A glutamate on one of the target's helices stands out at this site, hydrogen-bonded to a run of backbone in a binder loop. The target is a bacterial DUF3368 domain-containing protein, and the binder is a 120-residue nanobody.

Target sequence: MPNPQVIVNTSPLLYLHQVGYLELLQRLYSQILTPPAVIEELAIGKNQGIDVPNIQAIEWISITLVKSVSLIPAIIDLGQGEAEVLALGLENPDSLLIFDDQLARRIADLYRLKYSGTLGVLVKAKQQGYLSSVAPVIAKLRHQGMWLTDKVVNDVLRLAGE

Starting nanobody: QLQLVESGGGLVQAGGSLRLSCTASGFTLLMGWFRQGPGKEREFVASIYLISGIAYYADSVKGRFTISRDNAKNTLYLQMNSLKSEDTAVYYCAARVIDNSRGFANTAYWGKGTRVTVSS

Structure prediction before any mutation:
Amino acid sequence: MPNPQVIVNTSPLLYLHQVGYLELLQRLYSQILTPPAVIEELAIGKNQGIDVPNIQAIEWISITLVKSVSLIPAIIDLGQGEAEVLALGLENPDSLLIFDDQLARRIADLYRLKYSGTLGVLVKAKQQGYLSSVAPVIAKLRHQGMWLTDKVVNDVLRLAGE
Amino acid sequence: QLQLVESGGGLVQAGGSLRLSCTASGFTLLMGWFRQGPGKEREFVASIYLISGIAYYADSVKGRFTISRDNAKNTLYLQMNSLKSEDTAVYYCAARVIDNSRGFANTAYWGKGTRVTVSS
Repeated sequence: MPNPQVIVNTSPLLYLHQVGYLELLQRLYSQILTPPAVIEELAIGKNQGIDVPNIQAIEWISITLVKSVSLIPAIIDLGQGEAEVLALGLENPDSLLIFDDQLARRIADLYRLKYSGTLGVLVKAKQQGYLSSVAPVIAKLRHQGMWLTDKVVNDVLRLAGE
Repeated sequence: QLQLVESGGGLVQAGGSLRLSCTASGFTLLMGWFRQGPGKEREFVASIYLISGIAYYADSVKGRFTISRDNAKNTLYLQMNSLKSEDTAVYYCAARVIDNSRGFANTAYWGKGTRVTVSS
């Protein structure tokens, strides 16, 4: 069986970049896919002064279009990046989707799609020996504006053995 | 409060062509066209990203319709060739605008529509 594809949304790329750990995605997964919606969202963020990664210059990130446009969910509260990541997941059901949005995760649960998030990447990286501690990186993520409840932070720290 | 103004609709014979236009009053993430035929639900036609220029098309219009954008004029176009009676619909311009208060969440805006009638 080929290695499952890993499909990453805007939020994990943005936050991992801002805390200096974008390369963990390469170390964990070697190659990742991201849809055109993510390029556009990062470009708009850059134009508004946000520190964003230049993912088009990164050789281990492949821009991948949804083939069946009818699979892209048209849900009012769902962002376009999440919608295209979910559609790619439906086209590649063995893939791992990486996004943080709660609505996107509930939709993934409905379709039995596999997913993780920014904090899940950190936990996996520690487990693989690429990261010594998750706690200080979580503190940096919150400082950069990532919204994380105390419950989520505590659950992640417990999973990481911290 | 983005405003979208469509134009270019009308009556055309089957096999003919029309070009729809939509002018946006502000910055957008994504613009596109939807349509609603008689007795039907609104359906996706085509969309295009502002910066990358990457486009998507519904299967029913691939090869016949071309979406494009003139960024200097902030205007979206839909070139409709080889028109069929089933293309008869009200065509709506739509746009999504990013809302930085929720990270990269976005909001959809709709035009009032322009009517296309394809006679056989």

All structures and binding effects here are computed, and only experiments could confirm them. Numbering is sequential along each chain, with no antibody scheme.

That glutamate, Glu40, bonds to the backbone of binder Leu50, Ile51 and Ser52. Each mutant is made from and compared with the reference, the best design so far, initially the starting nanobody.

## Mutant 1: position 56

Mutating binder tyrosine 56 to phenylalanine lowers predicted affinity. Tyr56 rests against target Val66, Val69 and Glu84, hydrogen-bonding to Glu84 and the Val66 backbone. The mutant has no reliable pose, but phenylalanine lacks only the hydroxyl, which suggests those bonds matter.

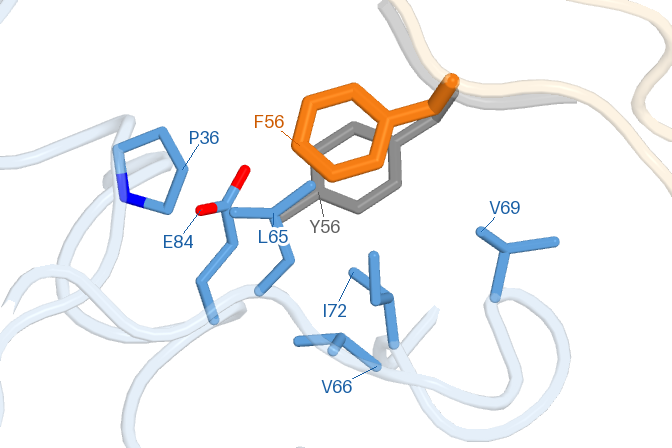
Tyrosine 56 (gray) to phenylalanine (orange), with target Val66, Val69 and Glu84 in blue. These views use one predicted model apiece and draw its polar contacts as dashes; the description keeps to bonds found in a majority of the models.

## Mutant 2: position 56

In the tyrosine 56 to tryptophan mutant, the binder's modelled hold is weaker. Its placement is uncertain. The larger ring system probably cannot reproduce the hydroxyl's bonds to target Val66 and Glu84.

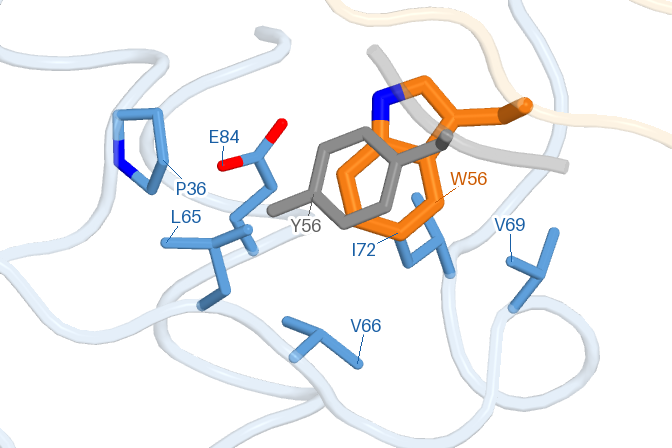
Tyrosine 56 to tryptophan, beside target Val66, Val69 and Glu84.

## Mutant 3: position 51

The binder is altered from isoleucine 51 to lysine, and its predicted grip loosens sharply. Ile51 lies against target Glu40, Ala43 and Ile44. No dependable pose emerges for lysine, but this helix face seems to suit a branched hydrocarbon better than a flexible cation, despite the nearby acid.

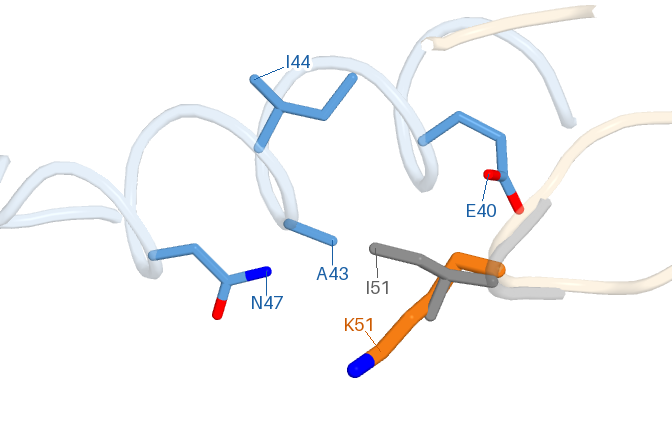
Isoleucine 51 to lysine, with target Glu40, Ala43 and Ile44.

## Mutant 4: position 49

With tyrosine 49 to lysine, computed binding weakens greatly. Tyr49 contacts target Pro36, Ala37, Glu40 and Gln80 and hydrogen-bonds to Glu84. The mutant cannot be placed with confidence; a thin, charged chain presumably replaces little of the ring's packing.

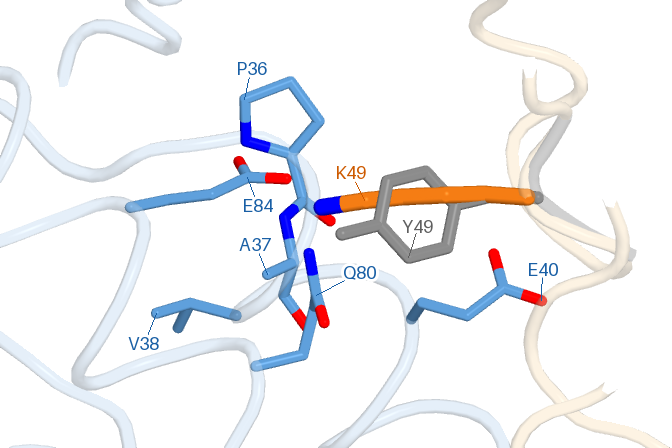
Tyrosine 49 to lysine, laid onto the reference pose near target Pro36, Glu40 and Glu84.

## Mutant 5: position 49

Mutating tyrosine 49 to tryptophan leaves predicted affinity far below the reference. The model settles on no clear arrangement. Aromatic character alone appears insufficient, perhaps because tryptophan is too wide for the space between target Pro36 and Gln80 or misses the Glu84 bond.

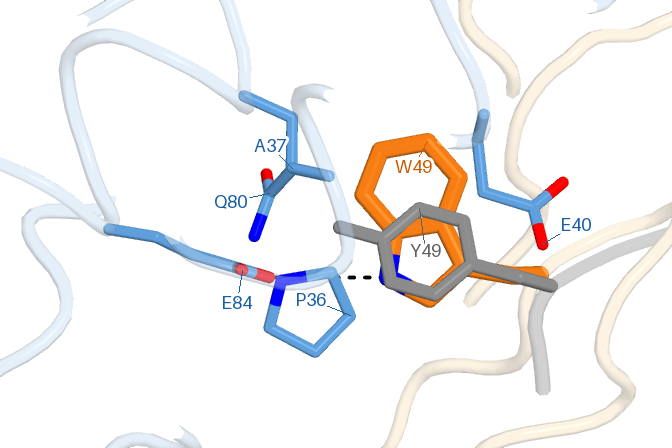
Tyrosine 49 to tryptophan, among target Pro36, Gln80 and Glu84.

## Mutant 6: position 51

In the isoleucine 51 to arginine mutant, the expected hold is weaker. No trustworthy pose is available. As with lysine, a long cation probably substitutes poorly for nonpolar contact with target Ala43 and Ile44, although the penalty is smaller.

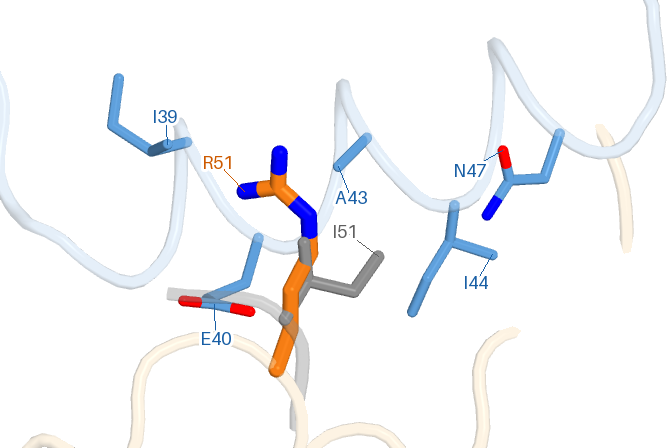
Isoleucine 51 to arginine, with target Glu40, Ala43 and Ile44.

## Mutant 7: position 100

Asparagine 100 is changed to aspartate, and the predicted grip stays about as it was. Asn100 only grazes target Gln48, and aspartate makes no lasting contact, so there seems little to lose. The reference is kept.

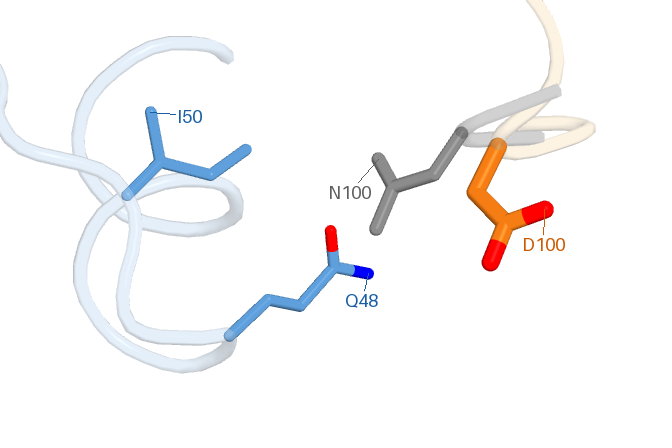
Asparagine 100 to aspartate, near target Gln48 and Ile50.

## Mutant 8: position 49

With tyrosine 49 to leucine, modelled binding weakens. Leucine's contacts are unresolved, but it cannot hydrogen-bond to target Glu84 through its side chain. It costs less than lysine or tryptophan, possibly because it brings neither charge nor excess bulk.

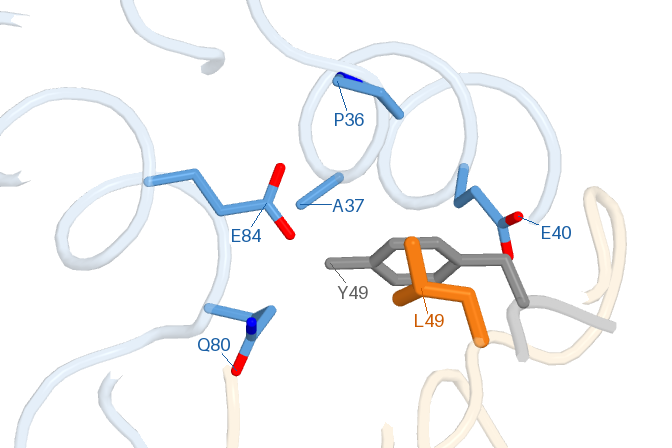
Tyrosine 49 to leucine, with target Pro36, Ala37 and Glu84.

## Mutant 9: position 29

Mutating leucine 29 to valine decreases predicted affinity. Leu29 leans on target Glu40 and Ile44. The shorter valine may not reach them, though the mutant's pose is too uncertain to show this.

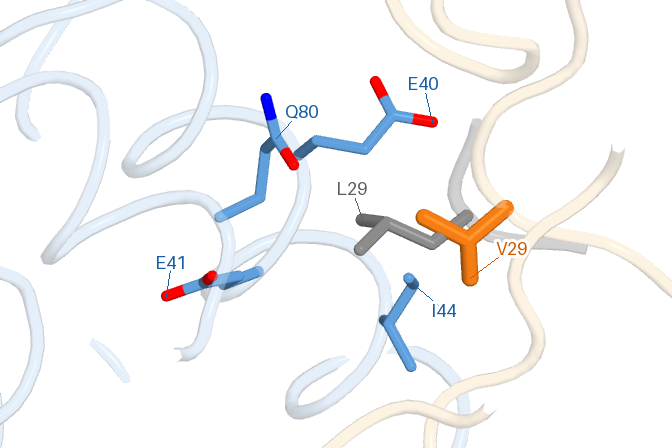
Leucine 29 to valine, beside target Glu40 and Ile44.

## Mutant 10: position 106

In the asparagine 106 to glutamine mutant, the computed hold is much stronger. Asn106 merely brushes target Leu78, Gly79 and Gln80. Gln106 settles against Gly79 and hydrogen-bonds to target Glu41 and the Gln80 backbone. The extra methylene apparently brings the same amide within reach of these partners. This mutant becomes the reference.

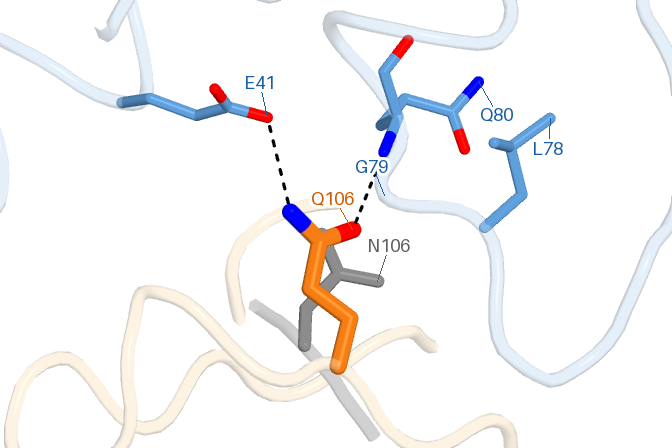
Asparagine 106 to glutamine, with target Glu41, Gly79 and Gln80.

## Mutant 11: position 56

The binder, now carrying Gln106, is altered from tyrosine 56 to tryptophan, and its predicted grip loosens. Trp56 still touches target Leu65 and Val69 but loses the bonds to Val66 and Glu84, again pointing to the hydroxyl. Binder Leu29 and Ile98 gain contact with target Glu41. However, binder Phe27 leaves target Ile44, and target Glu40 loses its bond to Leu50 and its packing with Ile51.

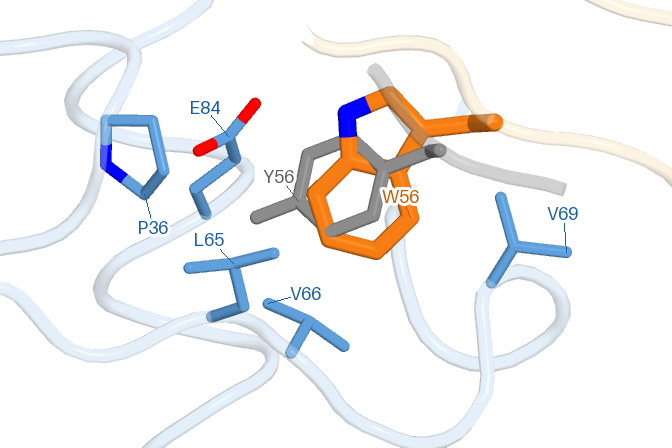
Tyrosine 56 to tryptophan, with target Leu65, Val66, Val69 and Glu84.

## Mutant 12: position 96

With arginine 96 to tyrosine, predicted binding weakens severely. Arg96 lies against target Gln80 and hydrogen-bonds to it. The mutant yields no convincing complex; a rigid ring probably cannot follow arginine's flexible path to that residue.

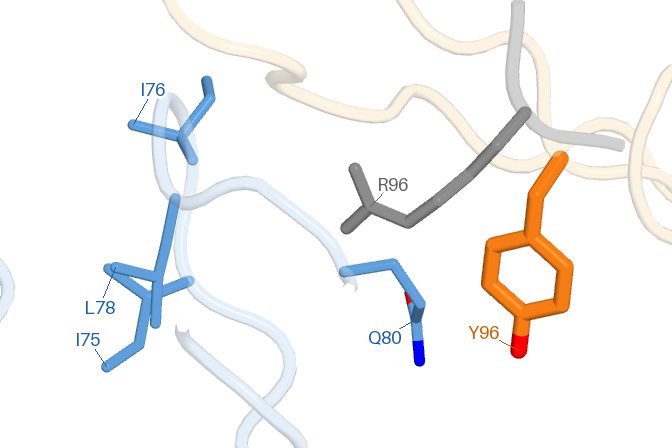
Arginine 96 to tyrosine, near target Leu78 and Gln80.

## Mutant 13: position 29

Mutating leucine 29 to arginine greatly reduces computed affinity. Arg29 keeps contact with target Ile44 and forms a salt bridge with Glu41, but no longer packs against Glu40. Elsewhere, binder Phe27 and Leu30 part from target Ile44 and Gln80, respectively, and the Leu50 backbone bond to target Glu40 disappears. The new charge pair seems unable to repay this disruption.

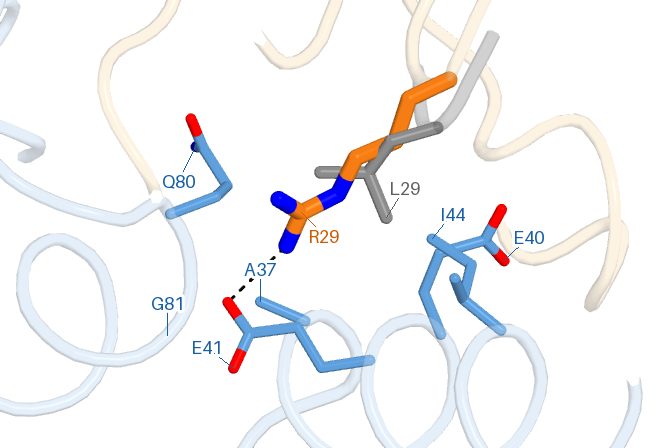
Leucine 29 to arginine, with target Glu40, Glu41 and Ile44.

## Mutant 14: position 56

In the tyrosine 56 to glycine mutant, the modelled hold is far weaker. The pose is unreliable, but glycine removes both the hydroxyl and the ring that covers target Leu65, Val66 and Val69. That may explain a heavier loss than with either aromatic replacement.

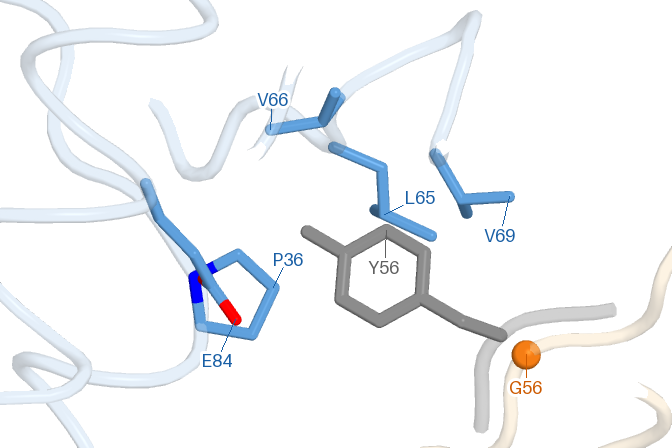
Tyrosine 56 to glycine, beside target Leu65, Val66 and Val69.

## Mutant 15: position 29

Leucine 29 is changed to methionine, and the predicted grip tightens. Met29 retains contact with target Glu40 and Ile44 and also reaches Gln80. A long, uncharged chain seems to fit where valine is short and arginine disruptive. Binder Arg96 also gains a hydrogen bond to the target's Leu78 backbone, while binder Ile98 and Asn100 meet target Glu41 and Ile50, respectively. Met29 joins Gln106 in the reference.

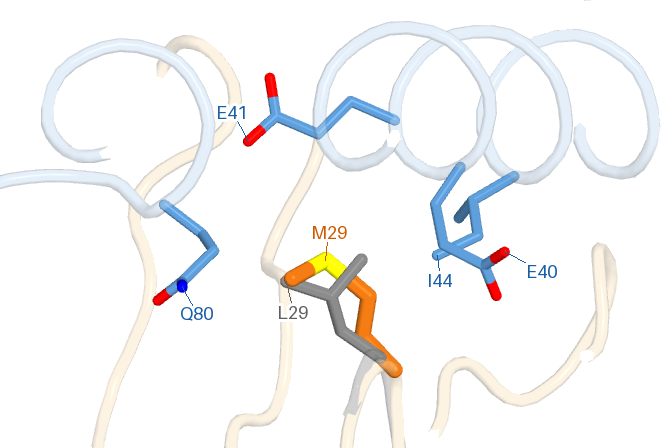
Leucine 29 to methionine, with target Glu40, Ile44 and Gln80.

## Mutant 16: position 49

With tyrosine 49 to lysine in this reference, expected binding again falls steeply. Tyr49 still spans target Pro36, Ala37, Glu40 and Gln80 and bonds to Glu84, whereas lysine gives no credible pose. The gains elsewhere apparently cannot cover for this tyrosine.

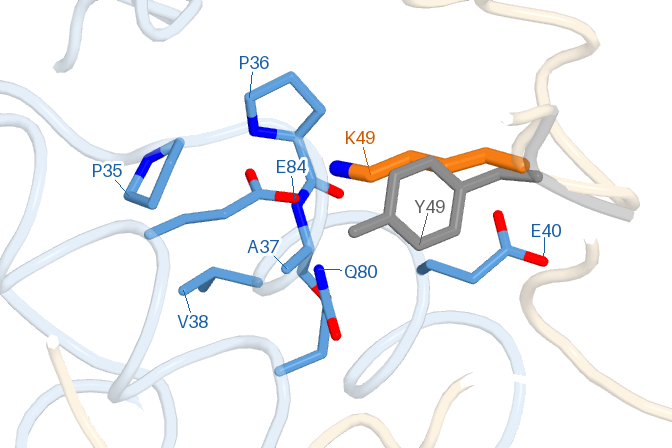
Tyrosine 49 to lysine, overlaid on the reference pose with target Pro36, Glu40 and Glu84.

## Mutant 17: position 100

Mutating asparagine 100 to valine increases predicted affinity. In the current reference, Asn100 hydrogen-bonds to target Gln48 and touches both it and Ile50. Valine gives up the bond but keeps those contacts and adds target Ile44 and Gly45, while binder Phe104 also reaches Gly45. Broader nonpolar packing, which aspartate does not offer, likely outweighs the lost bond. The mutation is kept.

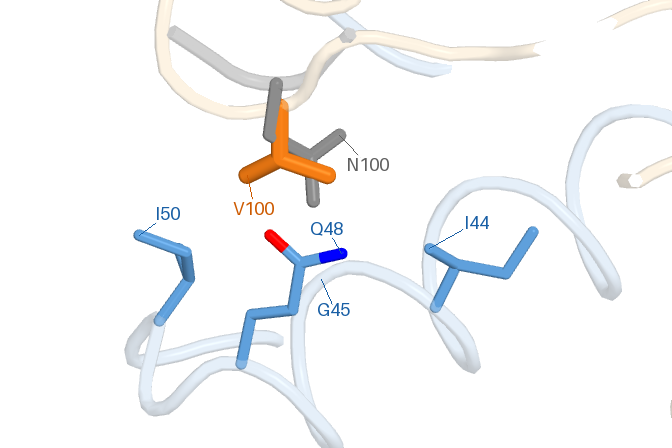
Asparagine 100 to valine, among target Ile44, Gly45, Gln48 and Ile50.

## The final design

The best design carries Met29, Val100 and Gln106. It is predicted to bind far better than the start, with a confidently modelled interface.

Final sequence: QLQLVESGGGLVQAGGSLRLSCTASGFTMLMGWFRQGPGKEREFVASIYLISGIAYYADSVKGRFTISRDNAKNTLYLQMNSLKSEDTAVYYCAARVIDVSRGFAQTAYWGKGTRVTVSS

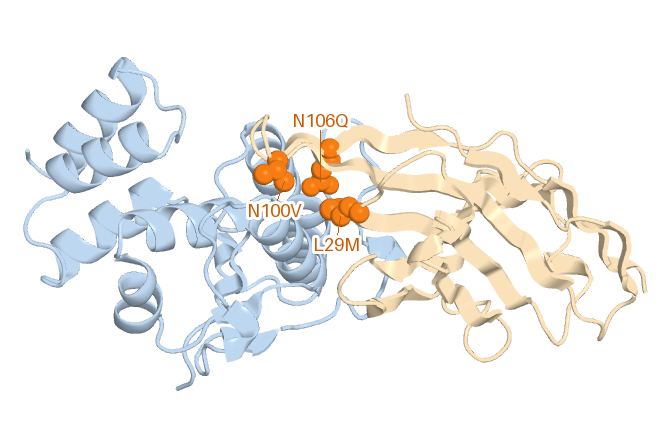
The final complex, with the target pale blue, the binder pale orange and side chains that differ from the start as orange spheres.

## What this target wants

The predictions favor tyrosine at binder positions 49 and 56, each combining ring packing with a hydrogen bond to target Glu84. They also favor nonpolar Ile51 against target Ala43 and Ile44, within the loop whose backbone holds Glu40.

Around this core, reach appears to matter. Glutamine at binder position 106 links target Glu41 to the Gln80 backbone, arginine at 96 bonds to target Leu78 and Gln80, and methionine at 29 stretches from target Ile44 to Gln80. At binder position 100, a small hydrophobic residue suits the patch around target Gly45 and Ile50.

The predictions argue against replacing either tyrosine, even with another aromatic, shortening position 29, or putting tyrosine at 96. Despite the site's glutamates, every positive charge tried at binder positions 29, 49 and 51 weakens predicted binding.